Researcher: The site on this PTS EIIA type-4 domain-containing protein mixes nonpolar side chains with charges of both signs, spread over helices and loops. A binder has to cover the greasy parts without leaving charged or polar groups stranded away from water.

The target sequence is: MQIIVTGHGNFATGIESTVKLLAGSIQNVSYIDFTGEMSEDDIAKKFKEQVAKDNQTLFFCDLLGGTPFKQAVMYKANNPTADIEVICGCNVGSLLEVALPGFSNYKVTDDLAKELIKSSKAGIRQFGVKNQSVTELTDGEGI

The starting minibinder, 63 residues long, is: GIQELIEILERVEAENIEDEQIELLVEAARVFAKIGQEKDLKDIIELLEEVVAEKRAEQAANQ

Structure prediction before any mutation:
Amino acid sequence: MQIIVTGHGNFATGIESTVKLLAGSIQNVSYIDFTGEMSEDDIAKKFKEQVAKDNQTLFFCDLLGGTPFKQAVMYKANNPTADIEVICGCNVGSLLEVALPGFSNYKVTDDLAKELIKSSKAGIRQFGVKNQSVTELTDGEGI
Amino acid sequence: GIQELIEILERVEAENIEDEQIELLVEAARVFAKIGQEKDLKDIIELLEEVVAEKRAEQAANQ
């Protein structure tokens, strides 16, 4: 099982730089930028080459509806029997919490996607603001 | 135009096709229709139409 971190400009390599600084490397994670010199076909080809190494693939995209997201969704749709998931809008904190310890114990990419999303949401905070979500409330105040 | 692409999407949605690949493409098309990027929506709709045509041909061949 692998994660492809992908996004516009230096999103993917920027996340890689943060991971390297804080923790070294995360096993089975690759980083693919979509830069201004690339076409949609260029990134689609990079996705195909990377997915060929491990068919259980989670795409970790920067932006809903961006080119990396579109090409990942099209790849999943063209491979309907493959264990492929596509998420967007997550953060580096989720990779450090969920992916860094290892994720080979997940059986399907859907379970990994759910944990990354949960971790990402938990990391989105405004300092000093209470009652941000029911999930955060139940951890600290509600039950 | 983008409105013509949205009309195609709405027609496919009205068919209520129970197919995982078609459901994924319909969901993707809804995302790109909201964003309003005509080229991106067109690419998704073209793939959706290809898959719908393929599924119809398979059903016709098996009946």

Modeller: Every structure and binding effect we discuss is a computational prediction rather than a measurement. The binder presents its second and third helices to the site. Each step mutates the best design so far, the incumbent, and is compared with it.

Researcher: The first step is I35→L, in binder helix 2. Is it predicted to improve on the starting design?

Modeller: Yes, it is a predicted improvement and becomes the incumbent. Leucine lies against target L64 just as isoleucine does, while binder Q37 gains a hydrogen bond to the backbone of target G65. Moving the side chain's branch point may let the neighbouring binder loop settle into place.

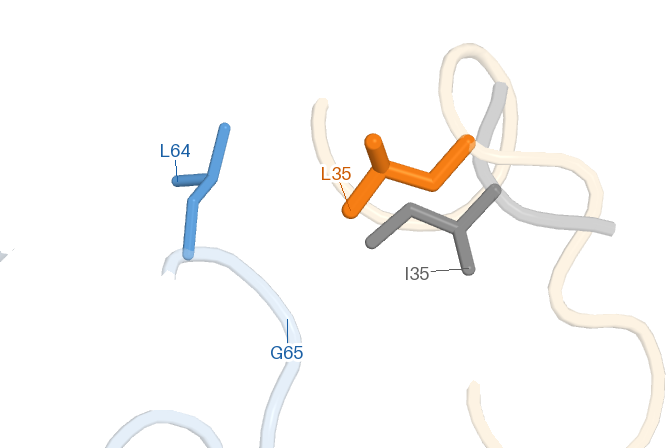
I35→L beside target L64 and G65, with the old side chain gray, the new one orange and target residues blue. These views use one predicted model apiece and draw its polar contacts as dashes; some don't hold up in repeat predictions, and the text doesn't count them.

Researcher: Does Q21→Y, in helix 2, undermine what the incumbent does well?

Modeller: Yes, it badly undermines predicted binding, so Q21 stays. The glutamine rests against target P80, whereas the tyrosine variant cannot be placed on the target with confidence. A rigid ring may fit poorly where a slender polar chain sits.

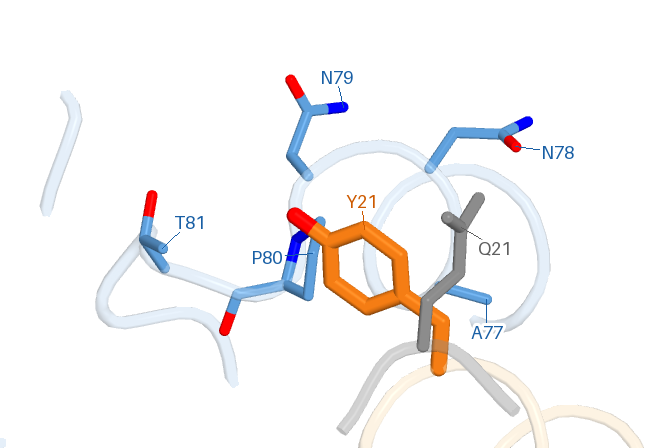
Q21→Y laid onto the earlier design's pose, near target A77, N78 and P80.

Researcher: With E20→K in helix 2 and Q37→E in the following loop, is binding expected to be more or less avid?

Modeller: Far less avid in the prediction, and neither mutation is kept. In the incumbent, E20 touches target P80, and Q37 both touches and hydrogen-bonds to target G65. The variant has no reliable bound structure. Glutamate lacks glutamine's hydrogen-bond donor, which could matter, but so could the charge reversal at position 20.

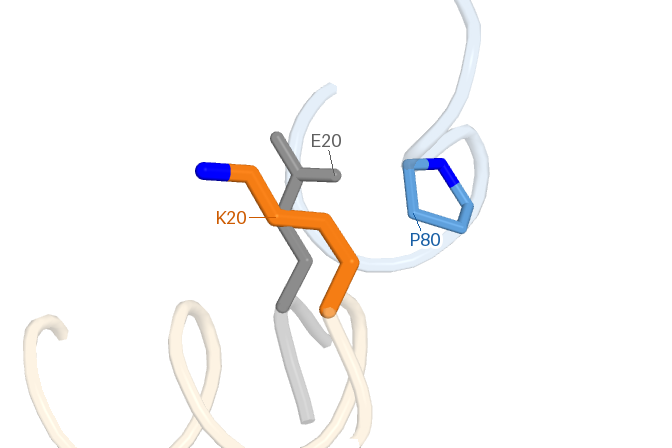
E20→K next to target P80.

Researcher: Is F32→Y, in helix 2, a predicted improvement?

Modeller: No, a large setback, and F32 remains. Its ring nestles against target G65, F69 and K70, and with tyrosine no convincing complex emerges. The only addition is a hydroxyl, which suggests that this spot is particular about shape and polarity.

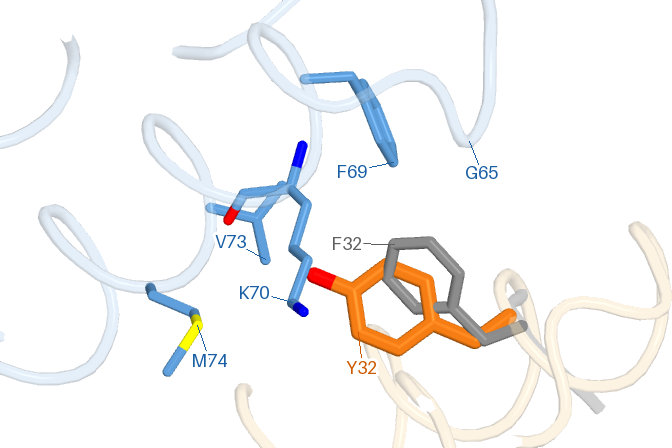
F32→Y overlaid on the earlier pose, among target G65, F69, K70, V73 and M74.

Researcher: Do E20→D and A28→L, both in helix 2, undermine the incumbent?

Modeller: Yes, predicted binding suffers greatly, and both are dropped. Binder E20 meets target P80 and A28 only grazes target V73, while the variant's placement is uncertain. Leucine may crowd the target helix, or the shorter aspartate may lose its reach. This step cannot separate the two.

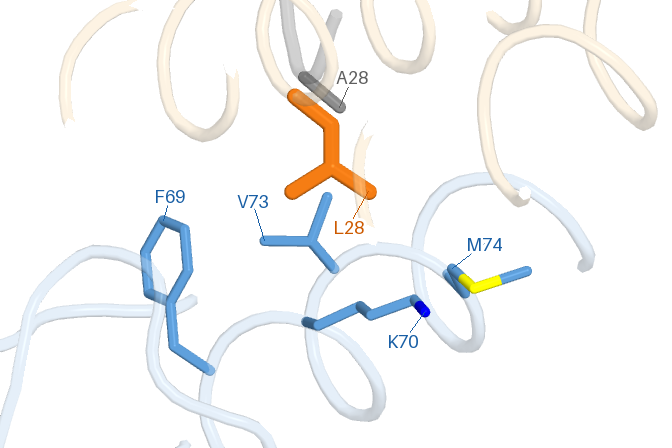
A28→L laid onto the earlier pose, facing target F69, K70, V73 and M74.

Researcher: Does I44→Y, in helix 3, make modelled binding more or less avid?

Modeller: Much less avid by prediction, so I44 stays. It touches target M74 in the starting design but has no steady contact in the incumbent, and the tyrosine variant finds no dependable position. A lost contact therefore does not explain the result, though the ring may be too bulky here.

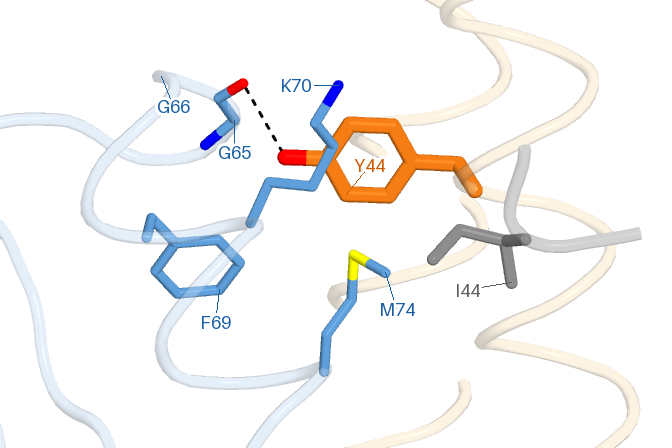
I44→Y with target G65, G66, F69, K70 and M74.

Researcher: Is I2→M in helix 1, together with E20→Y in helix 2, predicted to be an improvement?

Modeller: Yes, an improvement, and both join L35 in the incumbent. Tyrosine takes over the glutamate's contact with target P80, while binder L24 loses its own contact with that proline. Aromatic faces often sit well on proline rings, but neither mutation can take the credit from this step alone. Position 2 makes no lasting target contact before or after.

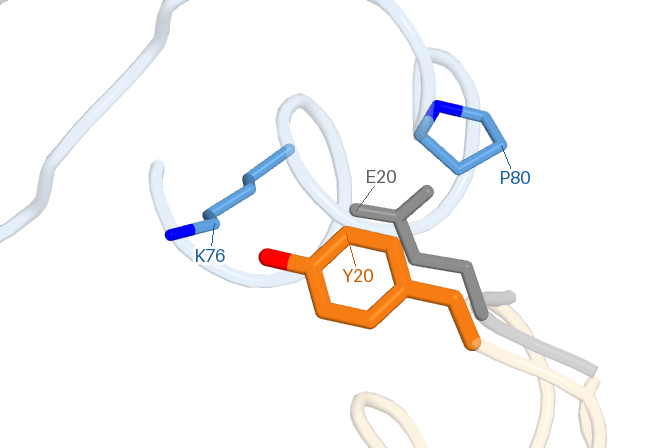
E20→Y beside target K76 and P80.

Researcher: Does E18→G, in the loop before helix 2, combined with F32→L, undermine that design?

Modeller: Yes, severely in the prediction, and the incumbent stands. E18 has no stable target contact, whereas F32 meets target G65, F69 and K70. The variant yields no trustworthy arrangement. Losing the ring is a plausible cause, although glycine could also loosen the loop.

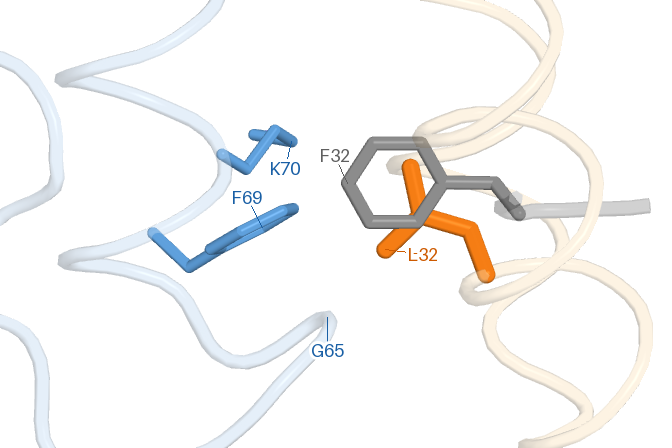
F32→L with target G65, F69 and K70.

Researcher: Is the Q21→I variant expected to bind more or less avidly?

Modeller: Far less avidly, as computed, so it is set aside. In this incumbent, Q21 touches target P80 and hydrogen-bonds to the backbone of target A77. Isoleucine's side chain cannot make that bond, and the variant has no clear binding mode. Since tyrosine also fares badly, the position seems to suit a flexible amide.

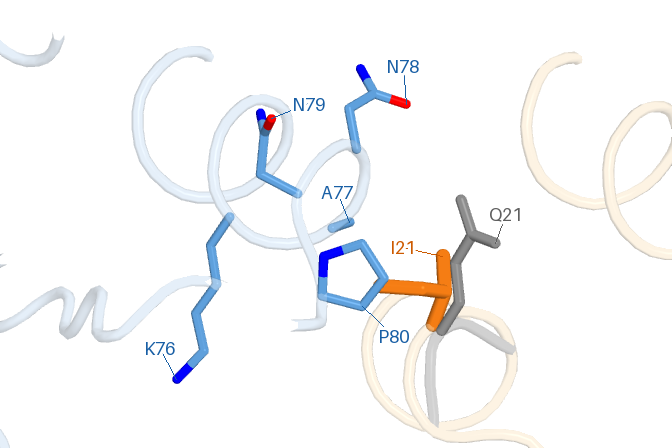
Q21→I overlaid on the earlier pose, near target K76, A77 and P80.

Researcher: M2→I restores the starting residue in helix 1. Is that a predicted improvement?

Modeller: No, a long way backward, and M2 is retained. Methionine has no steady contact with the target, yet without it the complex is no longer confidently modelled. So M2 matters alongside Y20, and the earlier gain cannot simply be assigned to tyrosine. The contacts do not explain why, though an effect on the binder's own fold is possible.

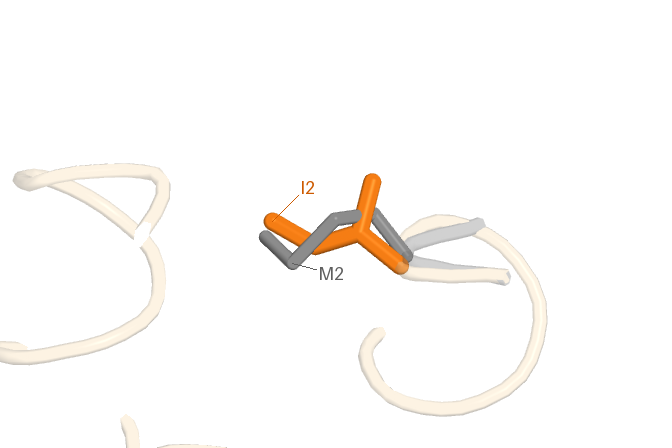
M2→I, with no target residue close enough to be drawn.

Researcher: Do F32→W in helix 2 and D40→S in helix 3 undermine the incumbent?

Modeller: Yes, they are predicted to undermine it heavily, and neither carries forward. F32 fits against target G65, F69 and K70. Binder D40 forms a salt bridge with that same lysine, though it also lies near the like charge of target E40. The variant has no credible placement, perhaps because tryptophan is too large, because serine gives up the bridge, or both.

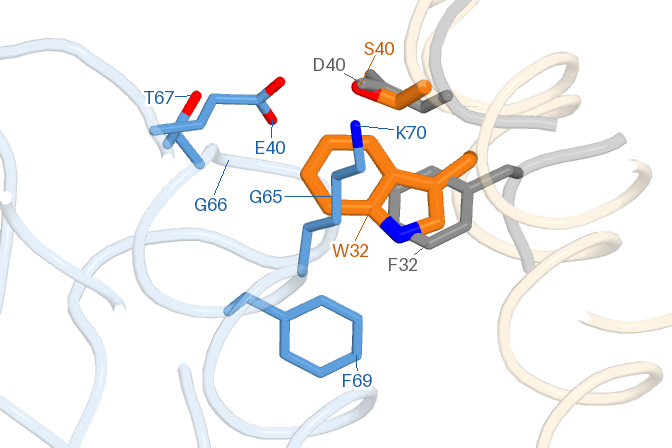
F32→W and D40→S laid onto the earlier pose, with target E40, G65, F69 and K70.

Researcher: Does Q37→M, in the loop between helices 2 and 3, make binding more or less avid?

Modeller: Predicted binding is much less avid, so Q37 stays. The glutamine hydrogen-bonds to the backbone of target G65, and the methionine variant's position is unresolved. Methionine has similar reach but no amide, which suggests that polar chemistry matters here.

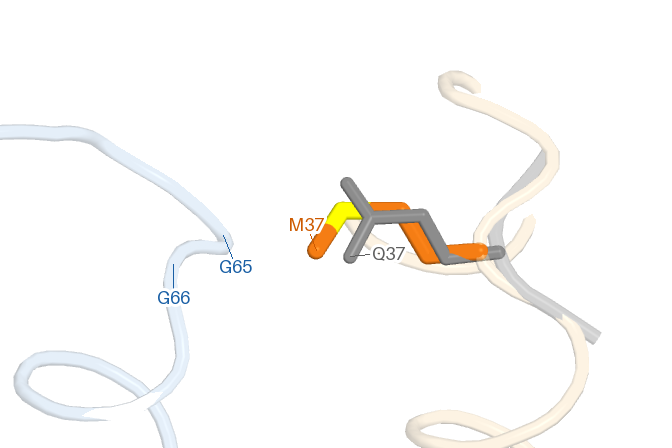
Q37→M overlaid on the earlier pose, beside target G65 and G66.

Researcher: Is Y20→W, near the start of helix 2, predicted to improve on the incumbent?

Modeller: Yes, it improves on it and is carried forward with M2 and L35. Tryptophan keeps the contact with target P80 and also reaches target K76, plausibly because its broader ring can span the proline and the lysine's hydrocarbon stem. Elsewhere, binder L24 gains target V73, and binder L47 gains target M74 and N78. Binder Q21, V31 and L35 lose their contacts with target P80, F69 and L64 respectively, so the benefit may involve a shift across the interface.

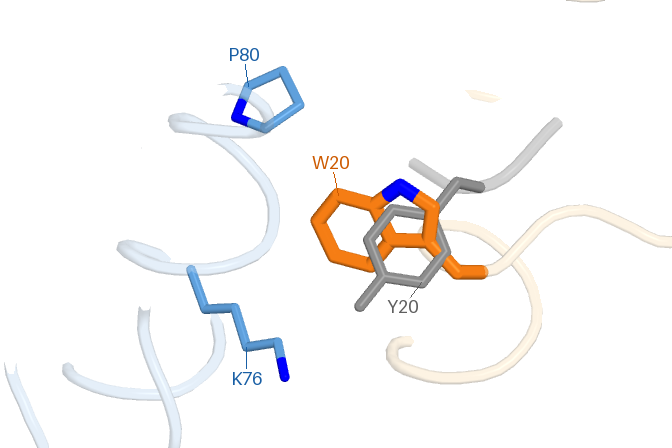
Y20→W beside target K76 and P80.

Researcher: Do L24→W in helix 2 and K39→F in helix 3 undermine this incumbent?

Modeller: Yes, the computed loss is large, and both are discarded. L24 sits against target V73, K76 and A77, while K39 forms a salt bridge with target E40 despite lying near target K70. No reliable complex emerges for the variant. Overfilling the leucine's space and removing the charge pair are both possible causes.

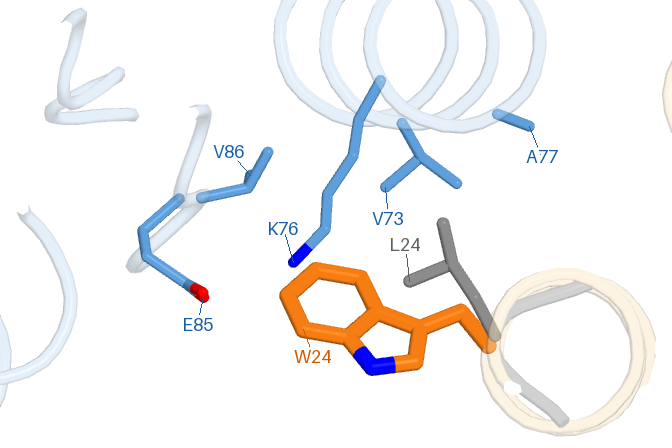
L24→W laid onto the earlier pose, near target V73, K76, A77, E85 and V86.

Researcher: With F32→L on its own, is binding expected to be more or less avid?

Modeller: Far less avid in the model, and phenylalanine stays. Its contacts with target G65, F69 and K70 give way to an uncertain placement, this time with no loop mutation to share the blame. Taken with the tyrosine result, that points to a need for a flat, nonpolar ring of this size.

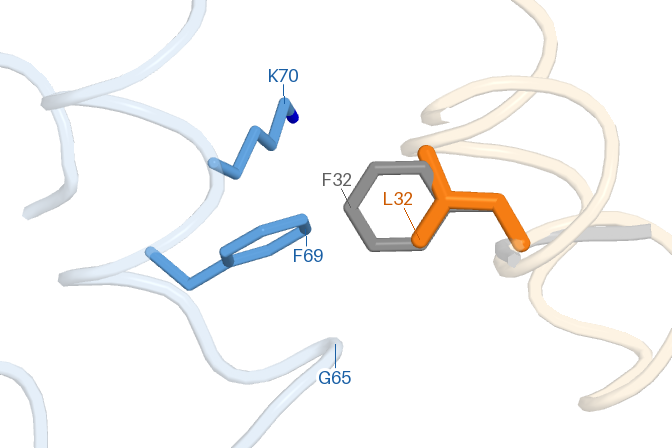
F32→L overlaid on the earlier pose, against target G65, F69 and K70.

Researcher: Is V31→N, in helix 2, a predicted improvement?

Modeller: No, it falls far behind, and V31 is kept. Valine now leans on target L64, and the asparagine variant has no well-defined bound position. An amide probably makes a poor partner for leucine, since it would shed water without gaining a hydrogen bond from that side chain.

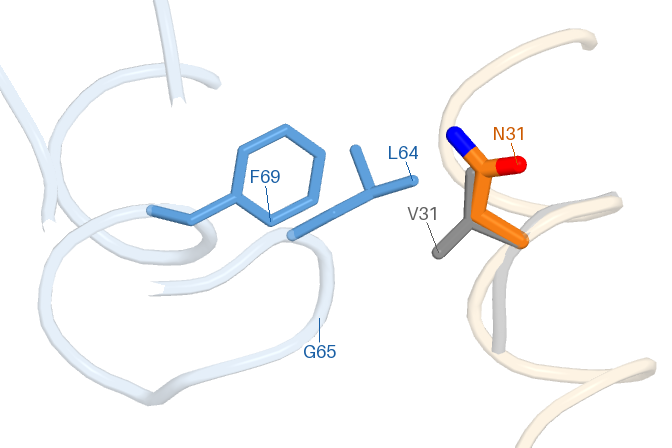
V31→N laid onto the earlier pose, near target L64, G65 and F69.

Researcher: Does D43→L, in helix 3, undermine what the incumbent does well?

Modeller: Yes, it sharply undermines predicted binding, so D43 remains. The aspartate lies against target K70 and forms a salt bridge with it, while the leucine variant cannot be placed reliably. Removing the charge should ease repulsion from nearby target E40, but the bridge appears to be worth more.

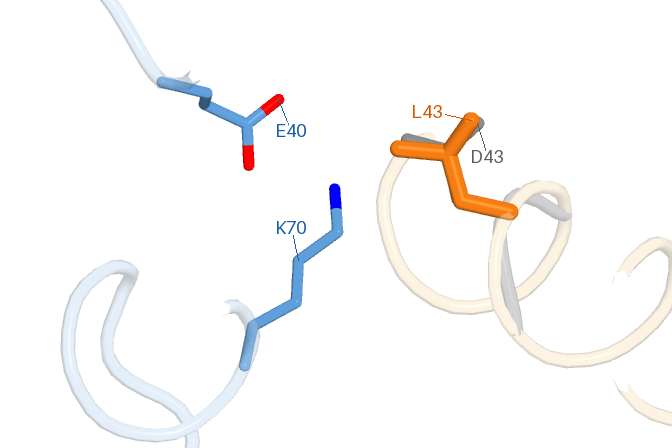
D43→L overlaid on the earlier pose, with target E40 and K70.

Researcher: Does the loop mutation Q37→S give more or less avid binding?

Modeller: Much less avid, by prediction, and the incumbent is unchanged. Q37 hydrogen-bonds to the backbone of target G65, and with serine no convincing complex appears. Serine is polar but probably too short. Read alongside methionine, it suggests that both reach and the amide are needed.

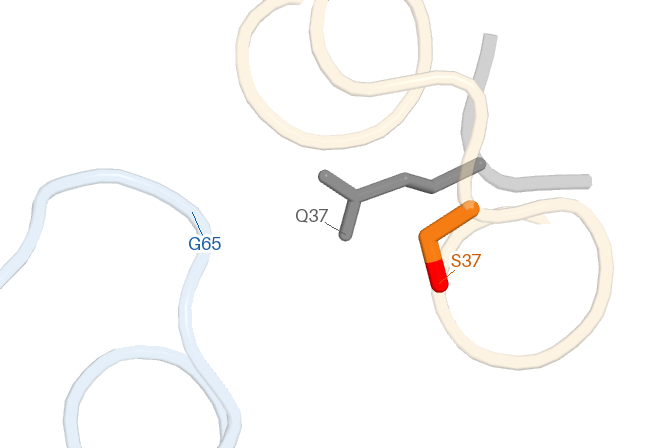
Q37→S laid onto the earlier pose, beside target G65.

Researcher: Which design is best overall?

Modeller: The one carrying I2→M, E20→W and I35→L relative to the start. It is predicted to be far better than the starting design, and its interface is modelled with confidence.

Its sequence is: GMQELIEILERVEAENIEDWQIELLVEAARVFAKLGQEKDLKDIIELLEEVVAEKRAEQAANQ

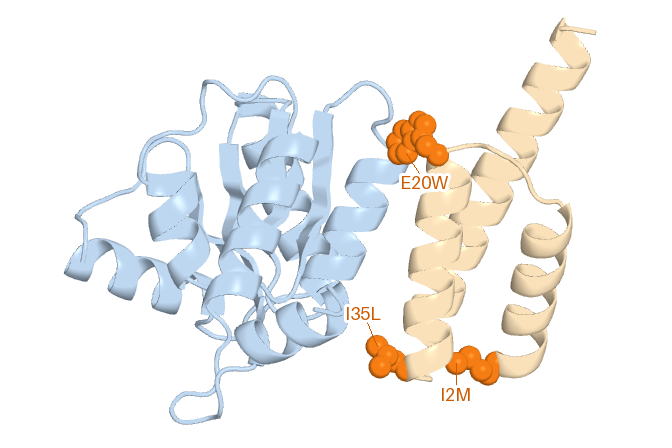
The whole final complex, with the target pale blue, the binder pale orange and the side chains that differ from the start as orange spheres.

Researcher: What does this target want from a binder?

Modeller: The predictions favor a closely fitted nonpolar face. On the binder, that means a broad aromatic at position 20 against target K76 and P80, phenylalanine at 32 against target G65, F69 and K70, and a nonpolar V31 beside target L64. Binder L24, L25, I44 and L47 cover the target helix from V73 to N78. Leucine at 35 and methionine at 2 are also favored, though neither holds a steady target contact in the final design.

Around that face, the predictions favor glutamines at binder positions 21 and 37, reaching the backbone of target A77 and G65. They also favor complementary charges, with binder K39 opposite target E40 and binder D40 and D43 opposite target K70.

They disfavor replacing either glutamine, altering the F32 ring, making position 31 polar, trading D43 for a nonpolar residue or putting tyrosine at 44. Extra bulk at 24 or 28 and loss of charge at 39 or 40 also look risky, although that evidence comes only from paired mutations.